Biochemist: What surface does the nanobody cover on this target, the competence protein ComFB from Gammaproteobacteria?

The target sequence is MNFENIHNYYEKLVFERLQDEVAEKQGITDEDLLEDVACVALNRLPTRYVRYDVDTAFFMSDEERQHMEIQVAAAVDAALEYVQQNGLLHEAG

The starting nanobody is EVKLVESGGGLVQPGGSLRLSCAASGSISSFELIGWYRQTPGKQRDLVADILDDGLAGYGDSVKGRFTISRDNTKNTVYLQMNSLKPEDTAVYYCYGYRGINRSYWGQGTQVTVSS

Structural biologist: A mostly helical one. Numbering each chain sequentially, rather than by an antibody scheme, the CDRs lie along the target helix bearing H67, I70, Q71, A74, D77 and A78, and reach target E21. The framework meets target V40, R44 and the loop residue P46. Every structure and outcome here is a model's prediction of the interface, not a laboratory measurement.

Biochemist: With the start as the current lead, how does the mutant Y59R/Y96F/Y98P fare?

Structural biologist: It ranks far worse, with no reliable pose. In the lead's CDR3, Y96 hydrogen-bonds to the backbone of target A74, and Y98 to target D77, while both pack against the helix. Losing these hydroxyls and one ring probably matters more than changing CDR2's Y59, which only grazes target P46.

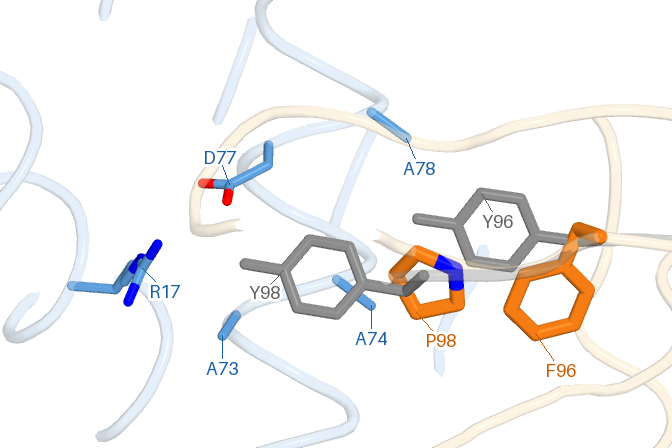
Y98P and Y96F overlaid on the earlier pose near target A74 and D77, with old side chains gray, new ones orange and target residues blue. Here and below, any dashes link polar atoms that lie close in one sampled model; the text goes by what most predictions agree on, which may be fewer bonds.

Biochemist: What about L56Y/I101G/S104E?

Structural biologist: It is predicted to bind far worse, and its placement is uncertain. Glycine removes the CDR3 side chain resting on target E21, glutamate brings negative charge near target E81, and tyrosine enlarges the CDR2 residue against target E63 and H67. Any could contribute.

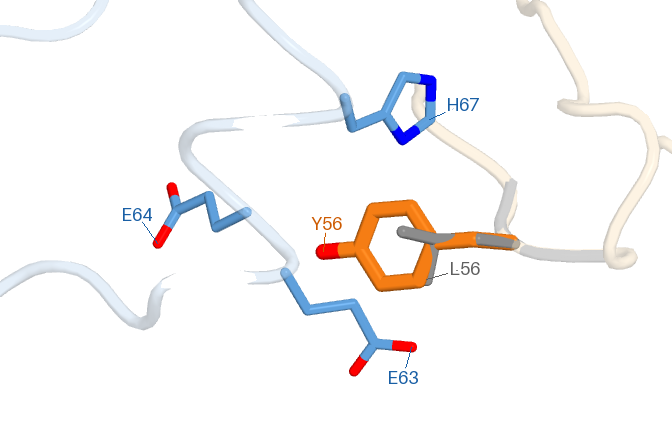
L56Y overlaid on the earlier pose, with target E63, E64 and H67.

Biochemist: And D50L/L56Y, both in CDR2?

Structural biologist: That comes out behind in the prediction. L50 touches target Q71 but cannot make aspartate's hydrogen bonds to it and H67, while Y56 keeps target H67 and loses E63. The nanobody shifts, also losing the backbone hydrogen bond between its L47 and target R44.

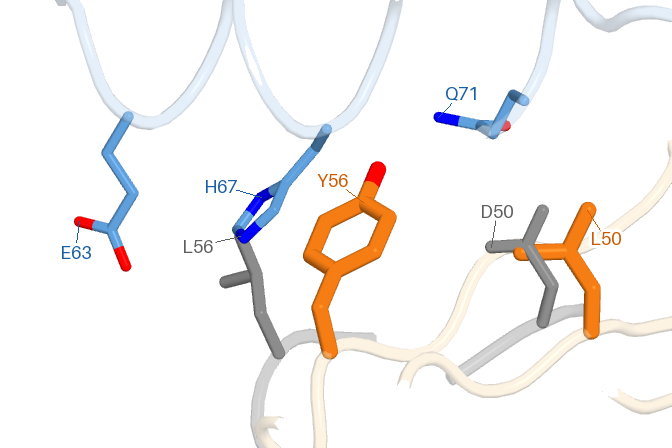
D50L and L56Y beside target E63, H67 and Q71.

Biochemist: How does L33I/A57L/Y98L do?

Structural biologist: It ranks far worse and finds no dependable pose. L33 in CDR1 sits against target I70 and Q71, where isoleucine's earlier branching may fit poorly. Leucine at 98 offers neither tyrosine's flat ring nor its hydroxyl, and the one at 57 adds bulk near target H67.

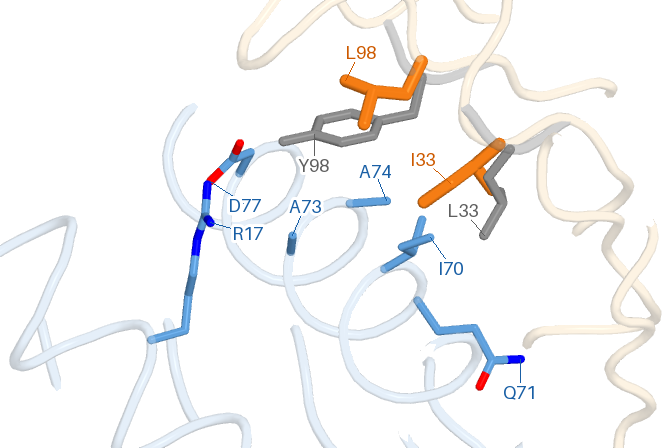
Y98L and L33I overlaid on the earlier pose, near target I70, Q71 and D77.

Biochemist: What happens with L56A/Y96V?

Structural biologist: Predicted binding is far worse, with no clear docking position. Both side chains shrink, plausibly giving up packing on target E63 and H67 at one end of the helix and A74 and A78 at the other.

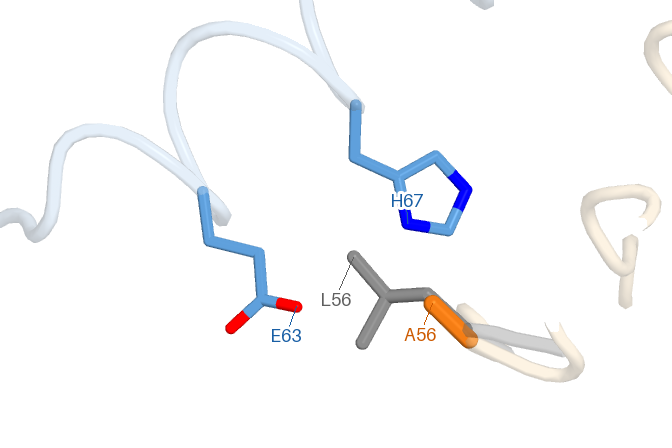
L56A overlaid on the earlier pose, beside target E63 and H67.

Biochemist: And L52F/S104K?

Structural biologist: It falls far behind in the prediction, without a trustworthy pose. L52 in CDR2 nestles against target H67 and I70, where a rigid ring may be too large. S104 only brushes target A78 and E81, but a long lysine there could also be responsible.

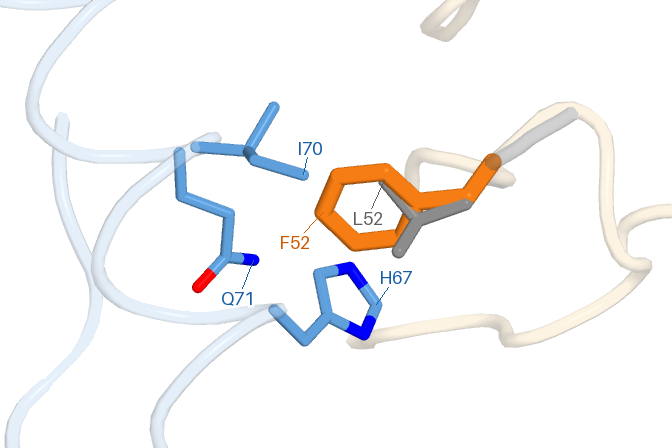
L52F overlaid on the earlier pose, near target H67, I70 and Q71.

Biochemist: What does L52M/R103S do?

Structural biologist: It ranks about the same, so the lead stays. Flexible methionine keeps the contact with target H67, though not I70. Position 103 in CDR3 makes no lasting contact as either arginine or serine.

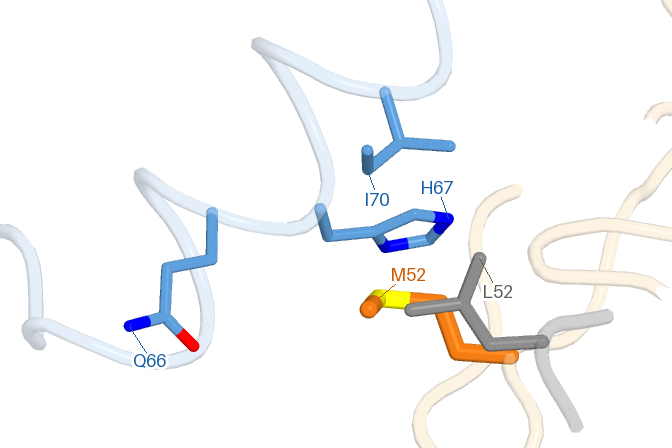
L52M beside target Q66, H67 and I70.

Biochemist: How about Y98I/I101F/R103K, all in CDR3?

Structural biologist: It is predicted to bind far worse and cannot be placed reliably. The Y98 ring that covers target A73, A74 and D77 is gone, and a bulkier residue replaces the one against target E21. Either seems a likelier cause than the conservative replacement at 103.

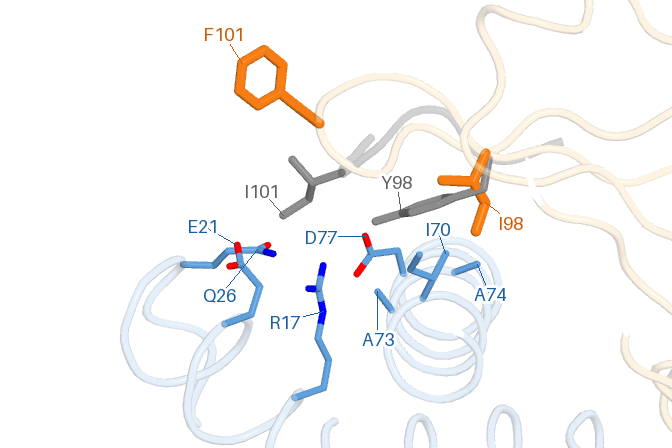
Y98I and I101F overlaid on the earlier pose, near target E21, A74 and D77.

Biochemist: And L33H/Y98N?

Structural biologist: This mutant ranks worse. It adopts a different pose, with H33 against target H67 instead of I70 and Q71, and N98 hydrogen-bonding to target E64, far along the helix from D77. These more polar residues apparently cannot hold the original arrangement.

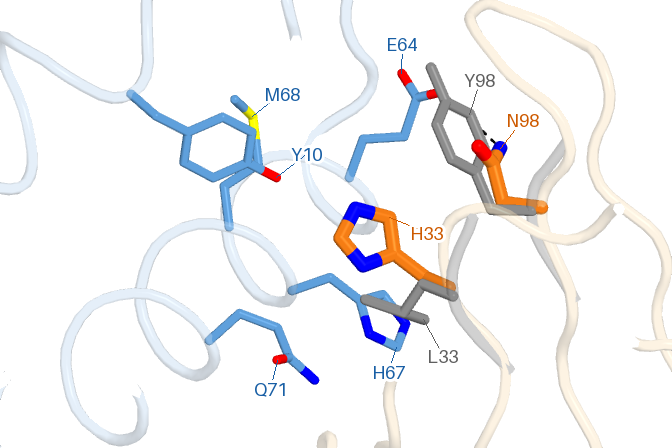
Y98N and L33H near target E64, H67 and Q71, with the old binder overlaid on the new pose.

Biochemist: What comes of E32R/L33G, in CDR1?

Structural biologist: It comes out far behind in the prediction, with no settled pose. Glycine leaves nothing to pack against target I70 and Q71 and may loosen the loop. E32 hardly touches target I70, though its charge reversal cannot be ruled out.

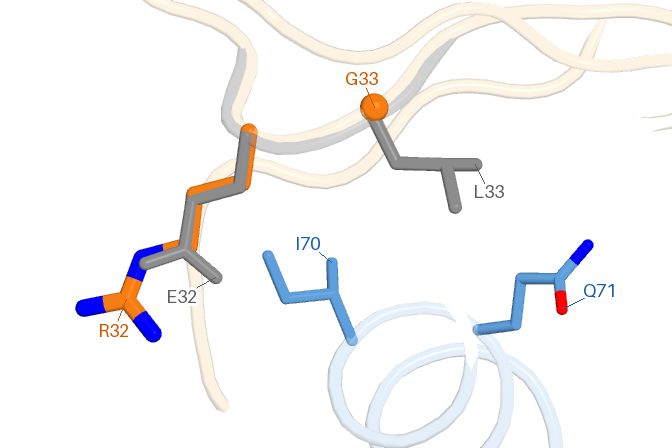
L33G and E32R overlaid on the earlier pose, beside target I70 and Q71.

Biochemist: How does G58F/S104N fare?

Structural biologist: It is predicted to bind far better and becomes the current lead. Where glycine in CDR2 only skimmed target H67, F58 lays a ring against both H67 and P46, apparently filling empty space. N104 goes beyond serine's faint contacts, hydrogen-bonding to target D77 and packing on it and A78.

The backbone of binder N102 also bonds to D77, although binder D61 loses a hydrogen bond to target T47. Both replacements add contacts, so neither can take sole credit.

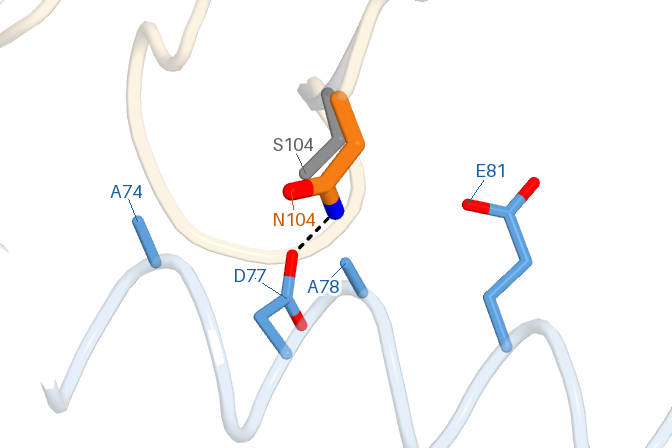
S104N beside target A74, D77, A78 and E81.

Biochemist: From that lead, what about F58L/Y98V?

Structural biologist: It ranks far worse, and no pose is convincing. Two aromatic rings become smaller aliphatic groups, which probably cover less of target P46 and H67 at one site and A73, A74 and D77 at the other.

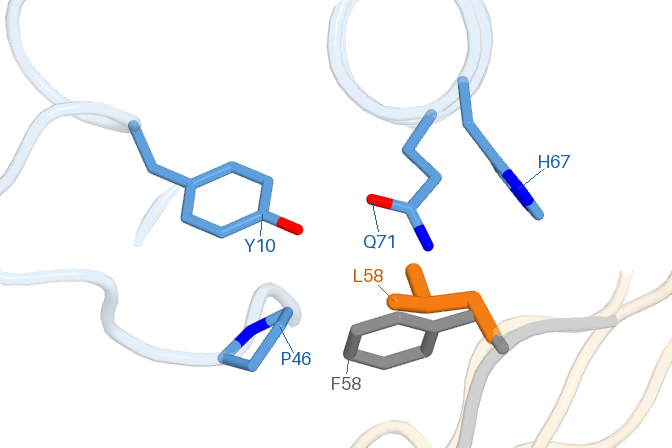
F58L overlaid on the earlier pose, near target P46, H67 and Q71.

Biochemist: And L56S/A57R, in CDR2?

Structural biologist: That comes out ahead in the prediction and takes over as the current lead. The contacts do not explain it: S56 gives up leucine's packing on target E63 and H67, and R57, like alanine, only grazes H67. Positive charge might suit this acidic stretch of the target, but that is conjecture.

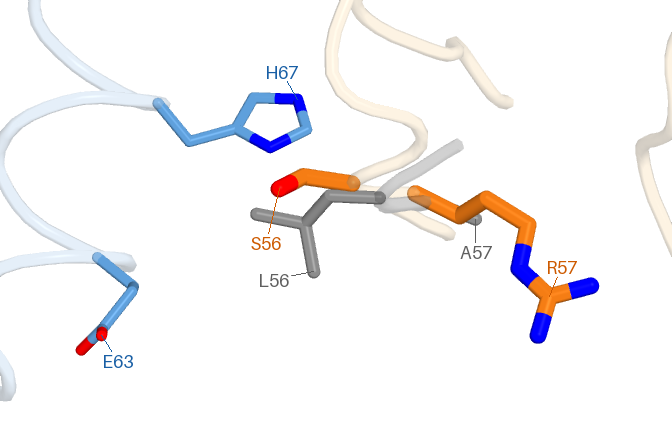
L56S and A57R beside target E63 and H67.

Biochemist: What does L33F/Y96M give?

Structural biologist: Far worse predicted binding, with the pose unresolved. Phenylalanine may crowd target I70 and Q71 where leucine fits. Methionine loses the ring against target A74 and A78 and has no hydroxyl to offer the helix backbone.

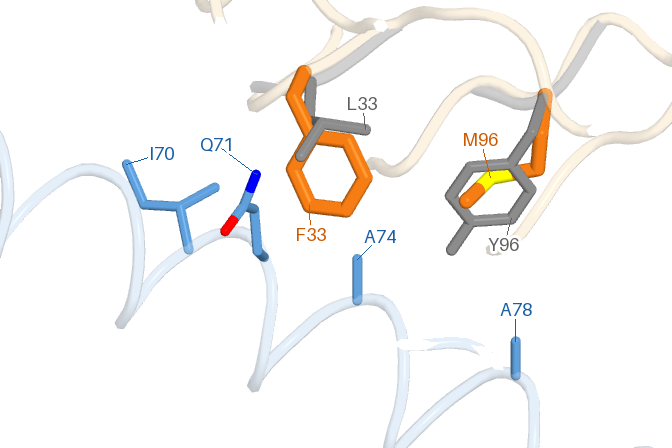
L33F and Y96M overlaid on the earlier pose, near target I70, Q71, A74 and A78.

Biochemist: How about L52I/Y96D?

Structural biologist: It ranks worse. I52 keeps leucine's contacts with target H67 and I70, whereas the short, charged D96 makes no stable contact, so it is the likelier cause. Binder Y98 regains a hydrogen bond to target D77, but binder L47, I101 and N102 lose interactions with target R44, E21 and D77, respectively.

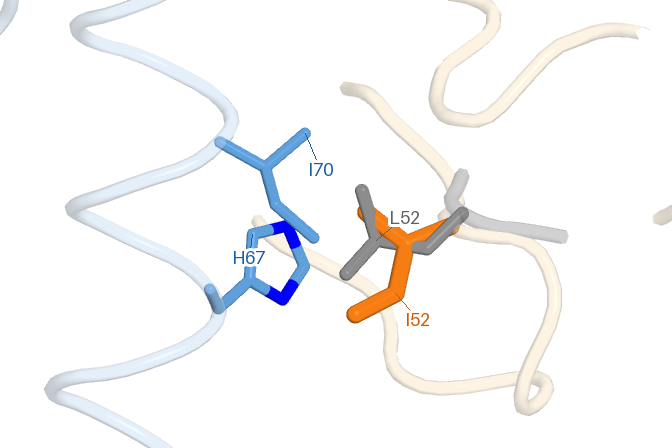
L52I beside target H67 and I70.

Biochemist: And D50E/Y96F/G100N?

Structural biologist: It lands far behind in the prediction, with no secure placement. Glutamate's extra carbon may misalign the hydrogen bonds to target H67 and Q71, and F96 cannot bond to the backbone of target A74. Replacing CDR3's glycine near target D77 could also strain the loop.

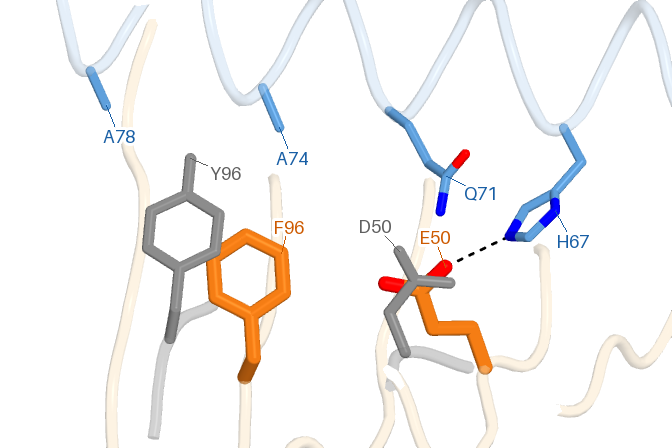
D50E and Y96F near target H67, Q71, A74 and A78.

Biochemist: What happens with D50Y/N104Y?

Structural biologist: It is predicted to bind far worse and lacks a credible pose. D50 hydrogen-bonds to target H67 and Q71, and N104 to target D77. Tyrosine can hydrogen-bond too, but its ring probably overshoots where these short side chains fit.

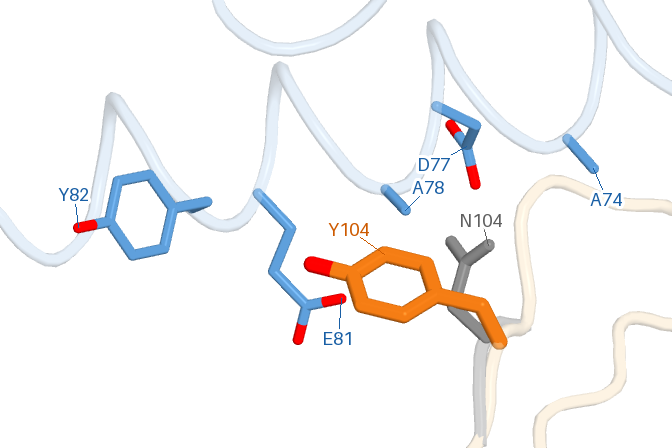
N104Y overlaid on the earlier pose, near target D77, A78 and E81.

Biochemist: How does L52I/N102R/R103K do?

Structural biologist: It ranks better and becomes the current lead. R102 keeps the backbone hydrogen bond to target D77, adds a salt bridge with it, and reaches target Q26 with another hydrogen bond. Framework Q44 also gains a hydrogen bond to target R44. I52 packs as leucine does and K103 only brushes target D77 and E81, so R102 is the most plausible contributor, though it is not isolated.

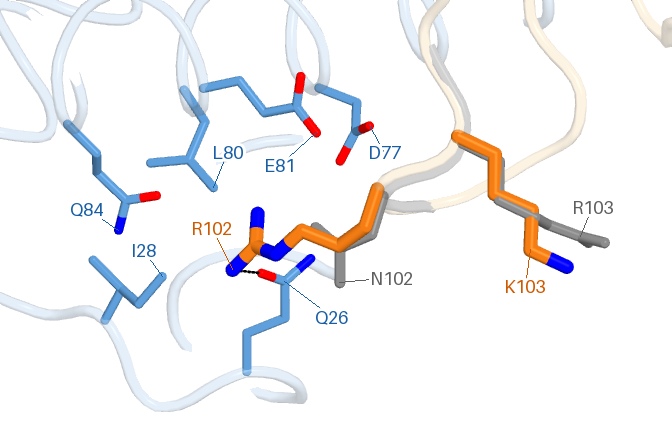
N102R and R103K near target Q26, D77 and E81.

Biochemist: And Y96F/Y98G?

Structural biologist: It comes out far behind in the prediction, with no firm pose. F96 lacks the hydroxyl for the backbone of target A74, and G98 removes the side chain lying across target A73, A74 and D77, probably undermining CDR3's hold on the helix.

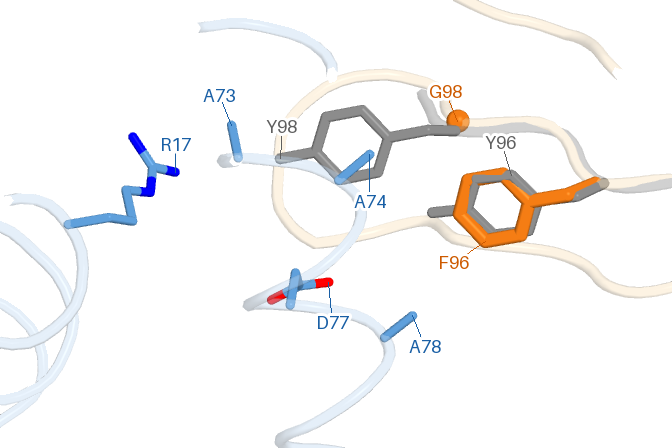
Y96F and Y98G overlaid on the earlier pose, near target A73, A74, D77 and A78.

Biochemist: Which design is best overall?

Structural biologist: The current lead, carrying L52I/L56S/A57R/G58F/N102R/R103K/S104N. It is predicted to bind far better than the start, with a confidently modelled interface.

Its sequence is EVKLVESGGGLVQPGGSLRLSCAASGSISSFELIGWYRQTPGKQRDLVADIIDDGSRFYGDSVKGRFTISRDNTKNTVYLQMNSLKPEDTAVYYCYGYRGIRKNYWGQGTQVTVSS

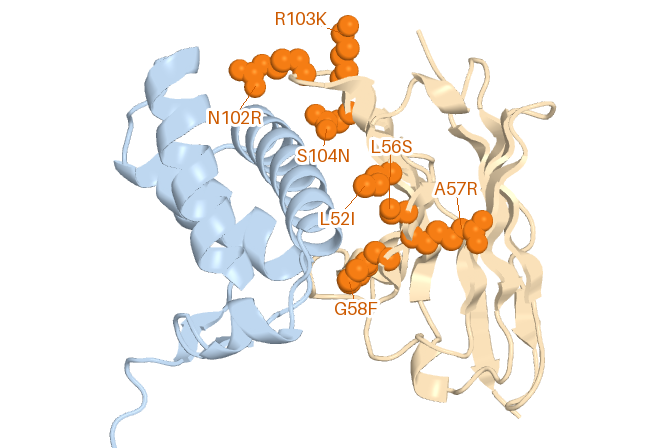
The final complex, with the target pale blue, the binder pale orange and side chains that differ from the start as orange spheres.

Biochemist: So what does this target want from a binder?

Structural biologist: The predictions favor tyrosines at binder positions 96 and 98, lying over the target helix's small alanines, with Y96 bonding to its backbone. They favor medium hydrophobic side chains at 33 and 52 against target I70, a short aspartate at 50 for target H67 and Q71, and an aromatic ring at 58 between target P46 and H67.

Around target D77, they favor hydrogen-bond donors and positive charge, supplied by N104 and R102. Binder I101 rests on target E21, and framework Y37, Q44 and L47 hold the region around target R44. Positions 56, 57 and 103 make little contact and look more adaptable.

The predictions argue against replacing either tyrosine, L33 or D50, and against large rings at 52 or 104. Every such mutant ranks worse, though each carries other replacements too, so these warnings are inferences from combinations.